# Design review: a minibinder for a thioredoxin-like fold domain-containing protein

Target, thioredoxin-like fold domain-containing protein from Actinomycetota: MSSYLLDKESEELLIAVIKNDCPTCQLLIPTLDNLGKAGKVTVVLQDEIDFPSEADWVIDDKELEVSWNLNLDSVPTLLHFKNGREIERTVGWSREEWRKITGDSTLGDDLPEFKPG

Starting minibinder: SSPLVRGTLRRIRRVIDEIREIRPGAFARDDADLEEKLRVLYDGGPAGFPSEEAYRRALRRTLADARRYARLLARRGSPVAAEAVYYIDLVLAQ

Predicted starting complex, target first:
Amino acid sequence: MSSYLLDKESEELLIAVIKNDCPTCQLLIPTLDNLGKAGKVTVVLQDEIDFPSEADWVIDDKELEVSWNLNLDSVPTLLHFKNGREIERTVGWSREEWRKITGDSTLGDDLPEFKPG
Amino acid sequence: SSPLVRGTLRRIRRVIDEIREIRPGAFARDDADLEEKLRVLYDGGPAGFPSEEAYRRALRRTLADARRYARLLARRGSPVAAEAVYYIDLVLAQ
């Protein structure tokens, strides 16, 4: 078998988890909606938070099963999976961390530099 | 607050303790979390709020949040959590 076979594009998955009673989550709703519409993130909703889009990338987690399996202790949390394995996460809003994880160097220009979760 | 409410808040505290035994980092956020909300409701009661309406809104919201965690553990076989769900529903029905 030749060692020069081109690898398939790595499966990348970004997951953002939010809830209603969370000021930082509320701040991020427009940003997350834009990222989701761009195909860059799946959004997981822990409760009745009013999210503007209804789409396959918006997951209802009112029963917290997804959140429990992700071993979450707070929100918002942005998780990065590569080939089915979590490789990093960040809690709260950090413009630098979110730009790094999403690969979007213009993300959050209108948001504060940092807001804890 | 009523004996039913106070007893329900104590049961939720036991659910939180159980969650922390399984996941020792739970509810360790810098922002307000479920444990702090429970403390405010239990220690202060209605007098700790600007109005009776504000107290009732905070209570209902906190119980709804707690109910989801209790249901999660109840589905995993916790009798403490199942009992908490029952009493939460009694309070919310009033």

All structures and binding effects here are computed, not measured.

## Helix 3 and the target's E63–W68 stretch

Round 1 makes E53→A and A64→E in binder helix 3, where neither residue steadily touches the target. The predicted hold is neither tighter nor looser, so the starting design remains the incumbent. The new residues also stay off the target. Binder R71 loses its salt bridge to target E63, suggesting that this bridge is dispensable.

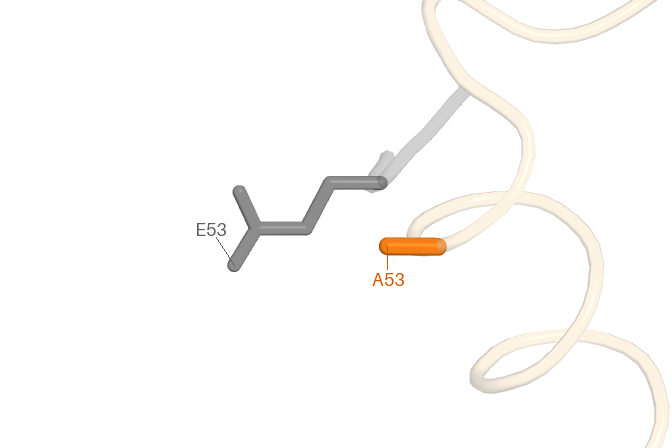
E53→A, with no target residue near enough to draw; close-ups show old side chains in gray, new ones in orange and target residues in blue. Throughout, dashed lines are the polar contacts of just the one model drawn; only those that persist from model to model count as bonds in the text.

Round 2 pairs R61→S with L72→N in helix 3. R61 grazes target D21, and the leucine rests against target W68. The binder is now predicted to bind far less readily, and the pair is dropped. No reliable pose emerges, but a polar amide is plausibly a poor substitute for leucine beside an indole ring.

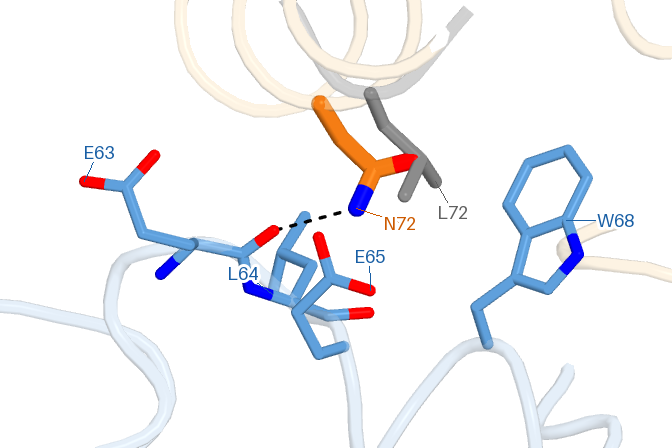
L72→N beside target L64 and W68.

Round 3 tries R71→M and R76→N in helix 3. The arginines form salt bridges with target E63 and E65 respectively, and R76 also lies against target W68. The mutations likely make a looser binder than the incumbent, which stays. M71 has no stable contact, and N76 scarcely reaches E65. Given round 1, shortening R76 is the likelier cause.

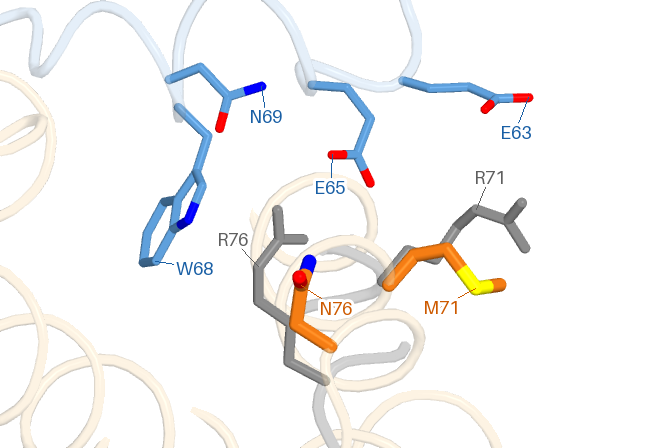
R76→N and R71→M with target E63, E65 and W68.

## Helix 1, the loop and their neighbors around target W68

Round 4 combines R23→E, R61→Q and Y69→V. Loop residue R23 contacts target W68 and N71, hydrogen-bonding to N71 and the W68 backbone; in helix 3, R61 grazes target D21 and Y69 meets target L64. Versus the incumbent, the variant is predicted to bind far worse and is discarded. It has no dependable pose. Losing a hydrogen-bond donor at 23 or an aromatic ring at 69 could be responsible.

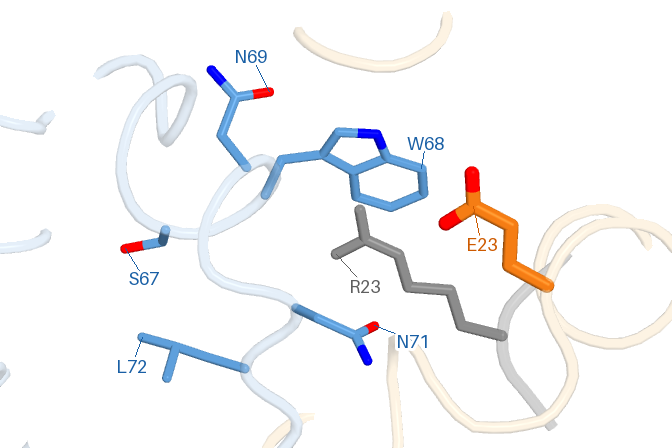
R23→E near target W68 and N71, with the variant overlaid on the earlier pose.

Round 5 makes I19→F in helix 1, R23→K in the loop and D31→L in helix 2. I19 only brushes target W68, R23 engages target W68 and N71, and D31 has no regular partner. In short, better binding is predicted, and this becomes the incumbent. F19 and K23 both sit against W68, though K23 lacks the arginine's hydrogen bonds, and L31 stays clear. The added aromatic packing is a plausible source of the gain, but no mutation is tested alone.

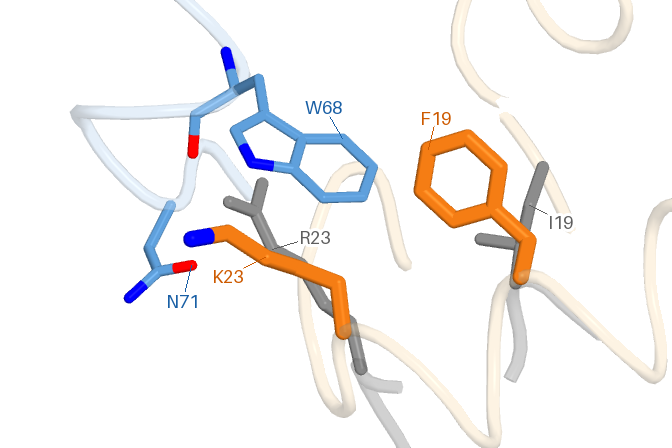
R23→K and I19→F by target W68 and N71, with the old binder overlaid on the new pose.

Round 6 tests I22→L in helix 1 and F27→E in the loop. I22 contacts target W68; F27 nestles against target L64, S67 and W68 and pairs its backbone with target L72. A large impairment is predicted, so neither is kept. L22 hardly reaches W68, while E27 makes backbone bonds to target L72 and D73 without the ring's packing. Binder R29 also loses contacts with target D73 and S74. A carboxylate probably suits this largely nonpolar patch poorly.

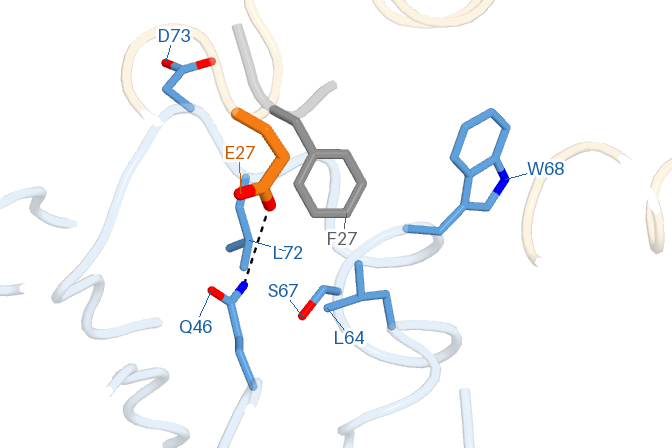
F27→E among target L64, S67, W68, L72 and D73.

## Helices 2 and 3, from target K19 to W68

Round 7 makes D30→S in helix 2 and L72→M in helix 3. D30 forms a salt bridge with target K19, and the leucine covers target L64 and W68. The modelled hold is looser, and the incumbent stands. M72 retains both partners, whereas S30 offers K19 only a hydrogen bond. The missing charge pair may explain the loss, though methionine's flexibility could contribute.

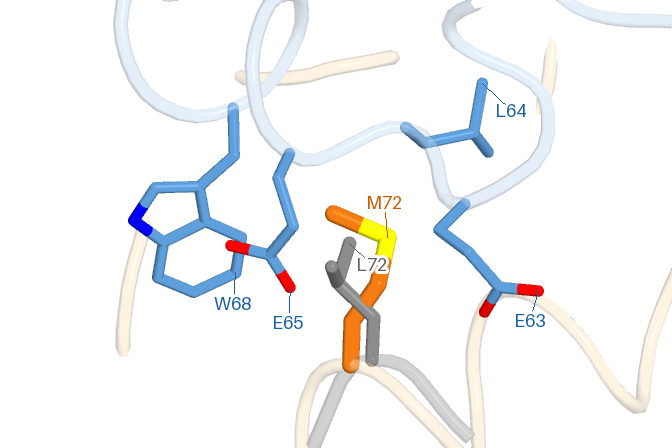
L72→M against target L64 and W68.

Round 8 brings F27→M, R71→K and R76→Y. F27 fills the patch at target L64, S67 and W68, R71 pairs with target E63, and R76 engages target E65 and W68. The binder is now expected to bind far less readily, and the set is dropped. Without a trustworthy pose, the costs of losing the loop's ring and the charge at 76 cannot be separated.

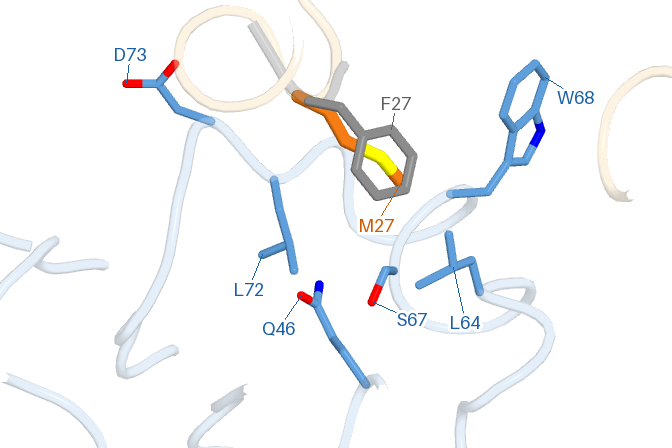
F27→M with target L64, S67 and W68.

Round 9 tries D30→E and R76→H, at residues salt-bridged to target K19 and E65 respectively. The computed binding is about as tight as that of the incumbent, which stays. E30 preserves its bridge, and H76 hydrogen-bonds to E65 while still lying against target W68. Position 76 apparently can do without a salt bridge if it serves both partners.

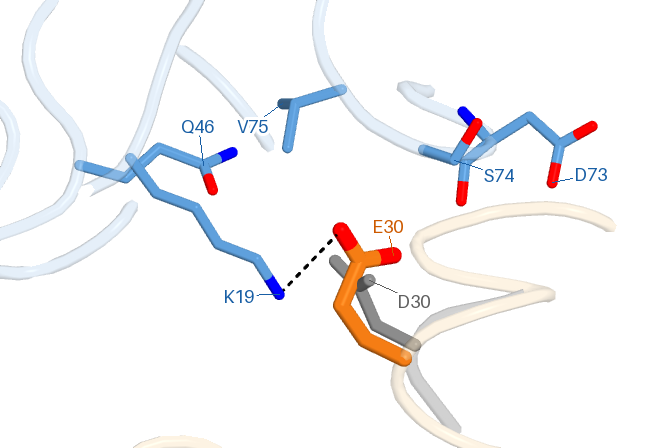
D30→E near target K19, D73 and V75.

Round 10 combines F19→L, L73→F and R75→E. F19 and helix 3's L73 contact target W68; nearby R75 bridges target E63 and E65 and bonds to the E63 backbone. Versus the incumbent, predicted binding is far worse, and nothing carries forward. L19 still meets W68, F73 loses it, and E75 sits close to E65. Repulsion between the acids likely compounds the lost packing.

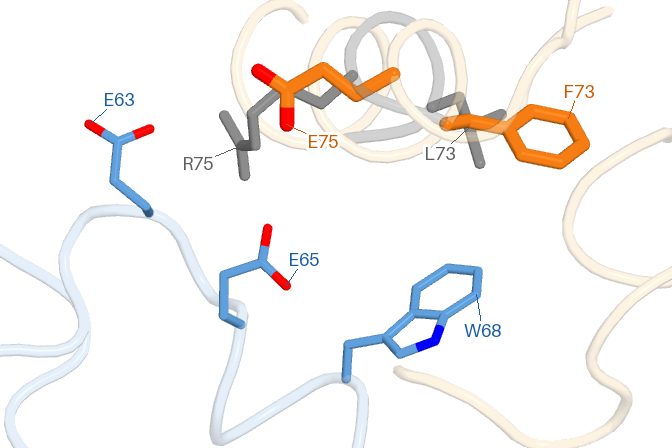
R75→E and L73→F with target E63, E65 and W68.

Round 11 makes I22→M and L72→F. Both old residues contact target W68, and the leucine also meets target L64. The prediction, in short, is little change, and the incumbent remains. Both replacements keep those partners. Among other shifts, binder A26 gains contact with W68 as binder L73 loses it, so gains and losses may cancel.

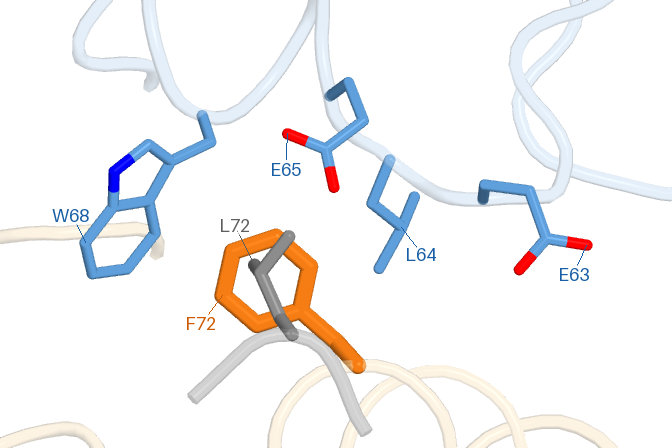
L72→F beside target L64 and W68.

## The loop and helix 2 at target D73

Round 12 introduces A28→R and R29→Y in helix 2. Both old residues make backbone hydrogen bonds with target D73; R29 also forms a salt bridge with it and leans on it and target S74. An improvement is predicted, making this the incumbent. R28 now supplies the salt bridge, packing and a backbone hydrogen bond to D73, which Y29 merely brushes. Binder R68 gains a bond to the target K62 backbone. Position 28 may be the better place from which to present a positive charge to D73.

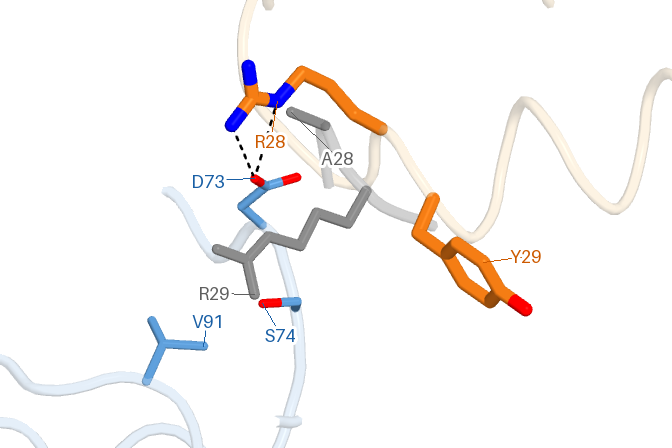
R29→Y and A28→R with target D73, S74 and V91.

Round 13 tests I22→F and A26→M. I22 rests on target W68, and loop residue A26 skims target N71, L72 and D73. The predicted hold is looser, so both are dropped. The larger side chains both reach W68, and M26 also meets N71, but binder K23 and R28 lose their hydrogen bonds to target W68 and D73. The added bulk may nudge the loop out of place.

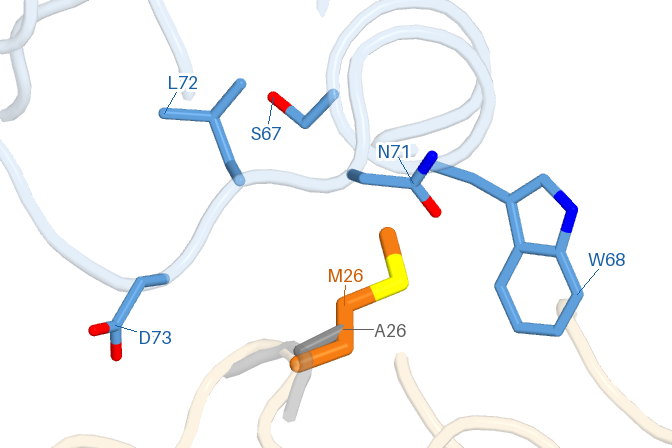
A26→M near target W68, N71 and D73.

Round 14 makes Y29→R and R57→E. Y29 brushes target D73, while R57 in helix 3 has no lasting contact. The binder is now predicted to bind more readily and becomes the incumbent. R29 only grazes target G117 and E57 stays off the target, so the contacts do not explain the gain.

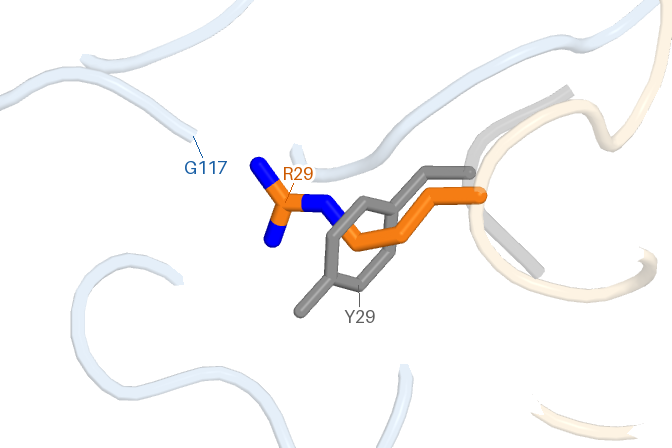
Y29→R beside target G117.

## The loop and helix 3 around target L64 and W68

Round 15 pairs F27→Y with R76→S. F27 sits against target L64 and S67, with backbone bonds to target L72 and D73; R76 engages target E65 and W68. The mutations likely make a much looser binder, and the incumbent stays. Y27 keeps S67 and bonds to the W68 backbone but gives up its other partners. S76 scarcely meets W68, and binder R75 lets go of target E63. The added hydroxyl may redirect the ring, while serine seems too short to replace arginine.

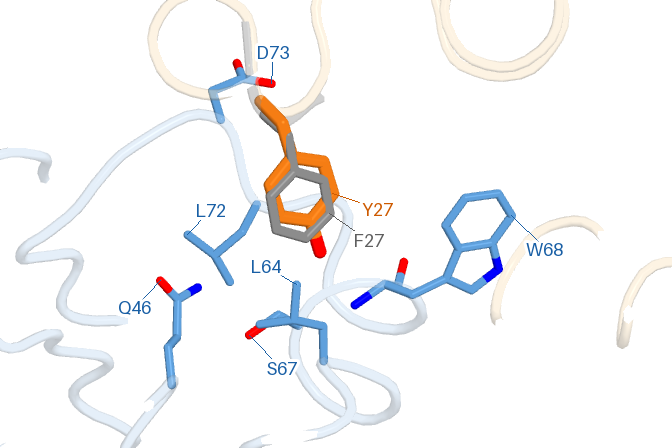
F27→Y among target L64, S67, W68 and L72.

Round 16 tries R68→N and R75→K in helix 3. R68 bonds to the backbone of target Q46 and K62 and lies along target L64; R75 holds target E63 and E65. Versus the incumbent, the pair is modelled to bind far worse and is discarded. N68 only skims K62 and L64, and K75 retains just the E65 bridge. Arginine's reach and its several hydrogen-bond donors probably matter at one or both sites.

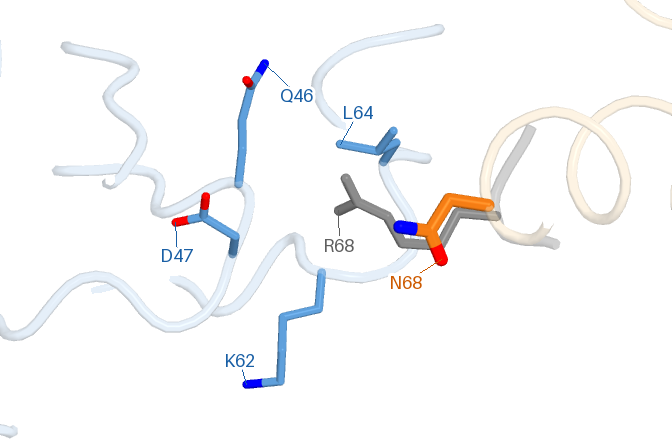
R68→N with target Q46, K62 and L64.

Round 17 combines F19→K, K23→L and R28→E. F19 and K23 contact target W68, K23 also bonds to its backbone and meets target N71, and R28 pairs with target D73. In short, far worse binding is expected, and none is kept. No credible pose results. A charge against the indole, a missing donor and an acid facing D73 are all possible causes.

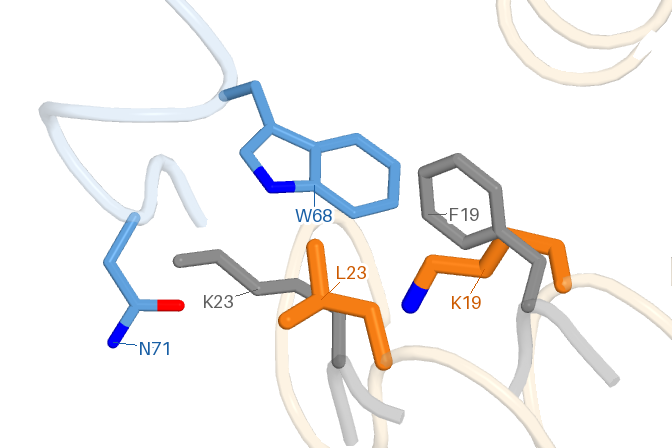
K23→L and F19→K by target W68 and N71.

Round 18 makes K23→R and R28→P, where K23 engages target W68 and N71 and R28 holds target D73. The prediction is a large impairment, leaving the incumbent in place. R23 keeps the lysine's contacts and adds a hydrogen bond to N71. P28 touches D73 without bonding, and binder F27 loses target L64 and D73. Proline, lacking both a charge and a backbone NH, is the likelier cause.

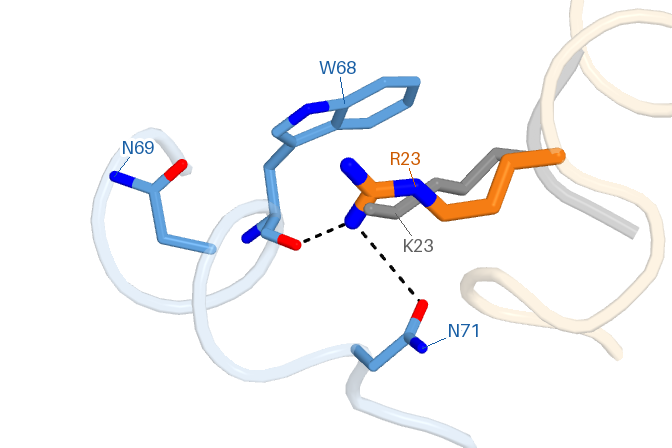
K23→R with target W68, N69 and N71.

Round 19 tests A26→M, R68→Y and R71→K. A26 skims target N71 through D73, R68 engages target Q46, K62 and L64, and R71 pairs with target E63. A severe impairment is predicted, and the incumbent stays. The pose is too uncertain to read, though losing R68's bonds to the target backbone would fit round 16.

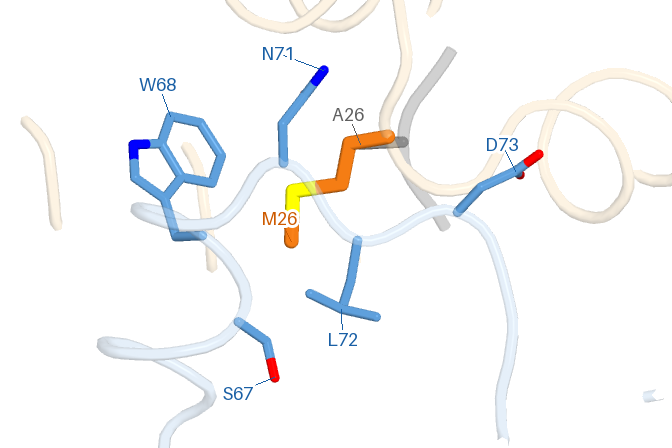
A26→M beside target W68, N71, L72 and D73.

## The interface as a whole

The best design is the round 14 incumbent, which differs from the start by I19→F, R23→K, A28→R, D31→L and R57→E. It is predicted to bind far better than the start, with a confidently modelled interface.

Its sequence: SSPLVRGTLRRIRRVIDEFREIKPGAFRRDLADLEEKLRVLYDGGPAGFPSEEAYREALRRTLADARRYARLLARRGSPVAAEAVYYIDLVLAQ

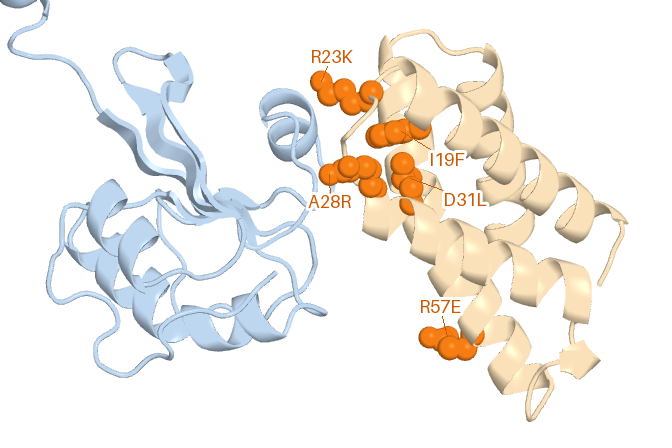
The whole final complex, with the target in pale blue, the binder in pale orange and side chains that differ from the start as orange spheres.

Because mutations come in groups, preferences at single positions are inferences. The predictions favor nonpolar cover for target W68 and L64, supplied by binder F19, I22, F27, Y69, L72 and L73, with methionine at 22 and phenylalanine at 72 tolerated together. Around that core they favor binder R68 for the target Q46 and K62 backbone, R75 for target E63 and E65, R28 for target D73, and an acid at 30 for target K19. Binder position 23 suits lysine or arginine, and 76 suits arginine or histidine, while the R71 salt bridge appears optional.

The predictions disfavor replacing binder F27 or R68, placing acids at 23, 28 or 75, putting small polar residues at 72 or 76, introducing proline at 28, and enlarging 22 and 26 together.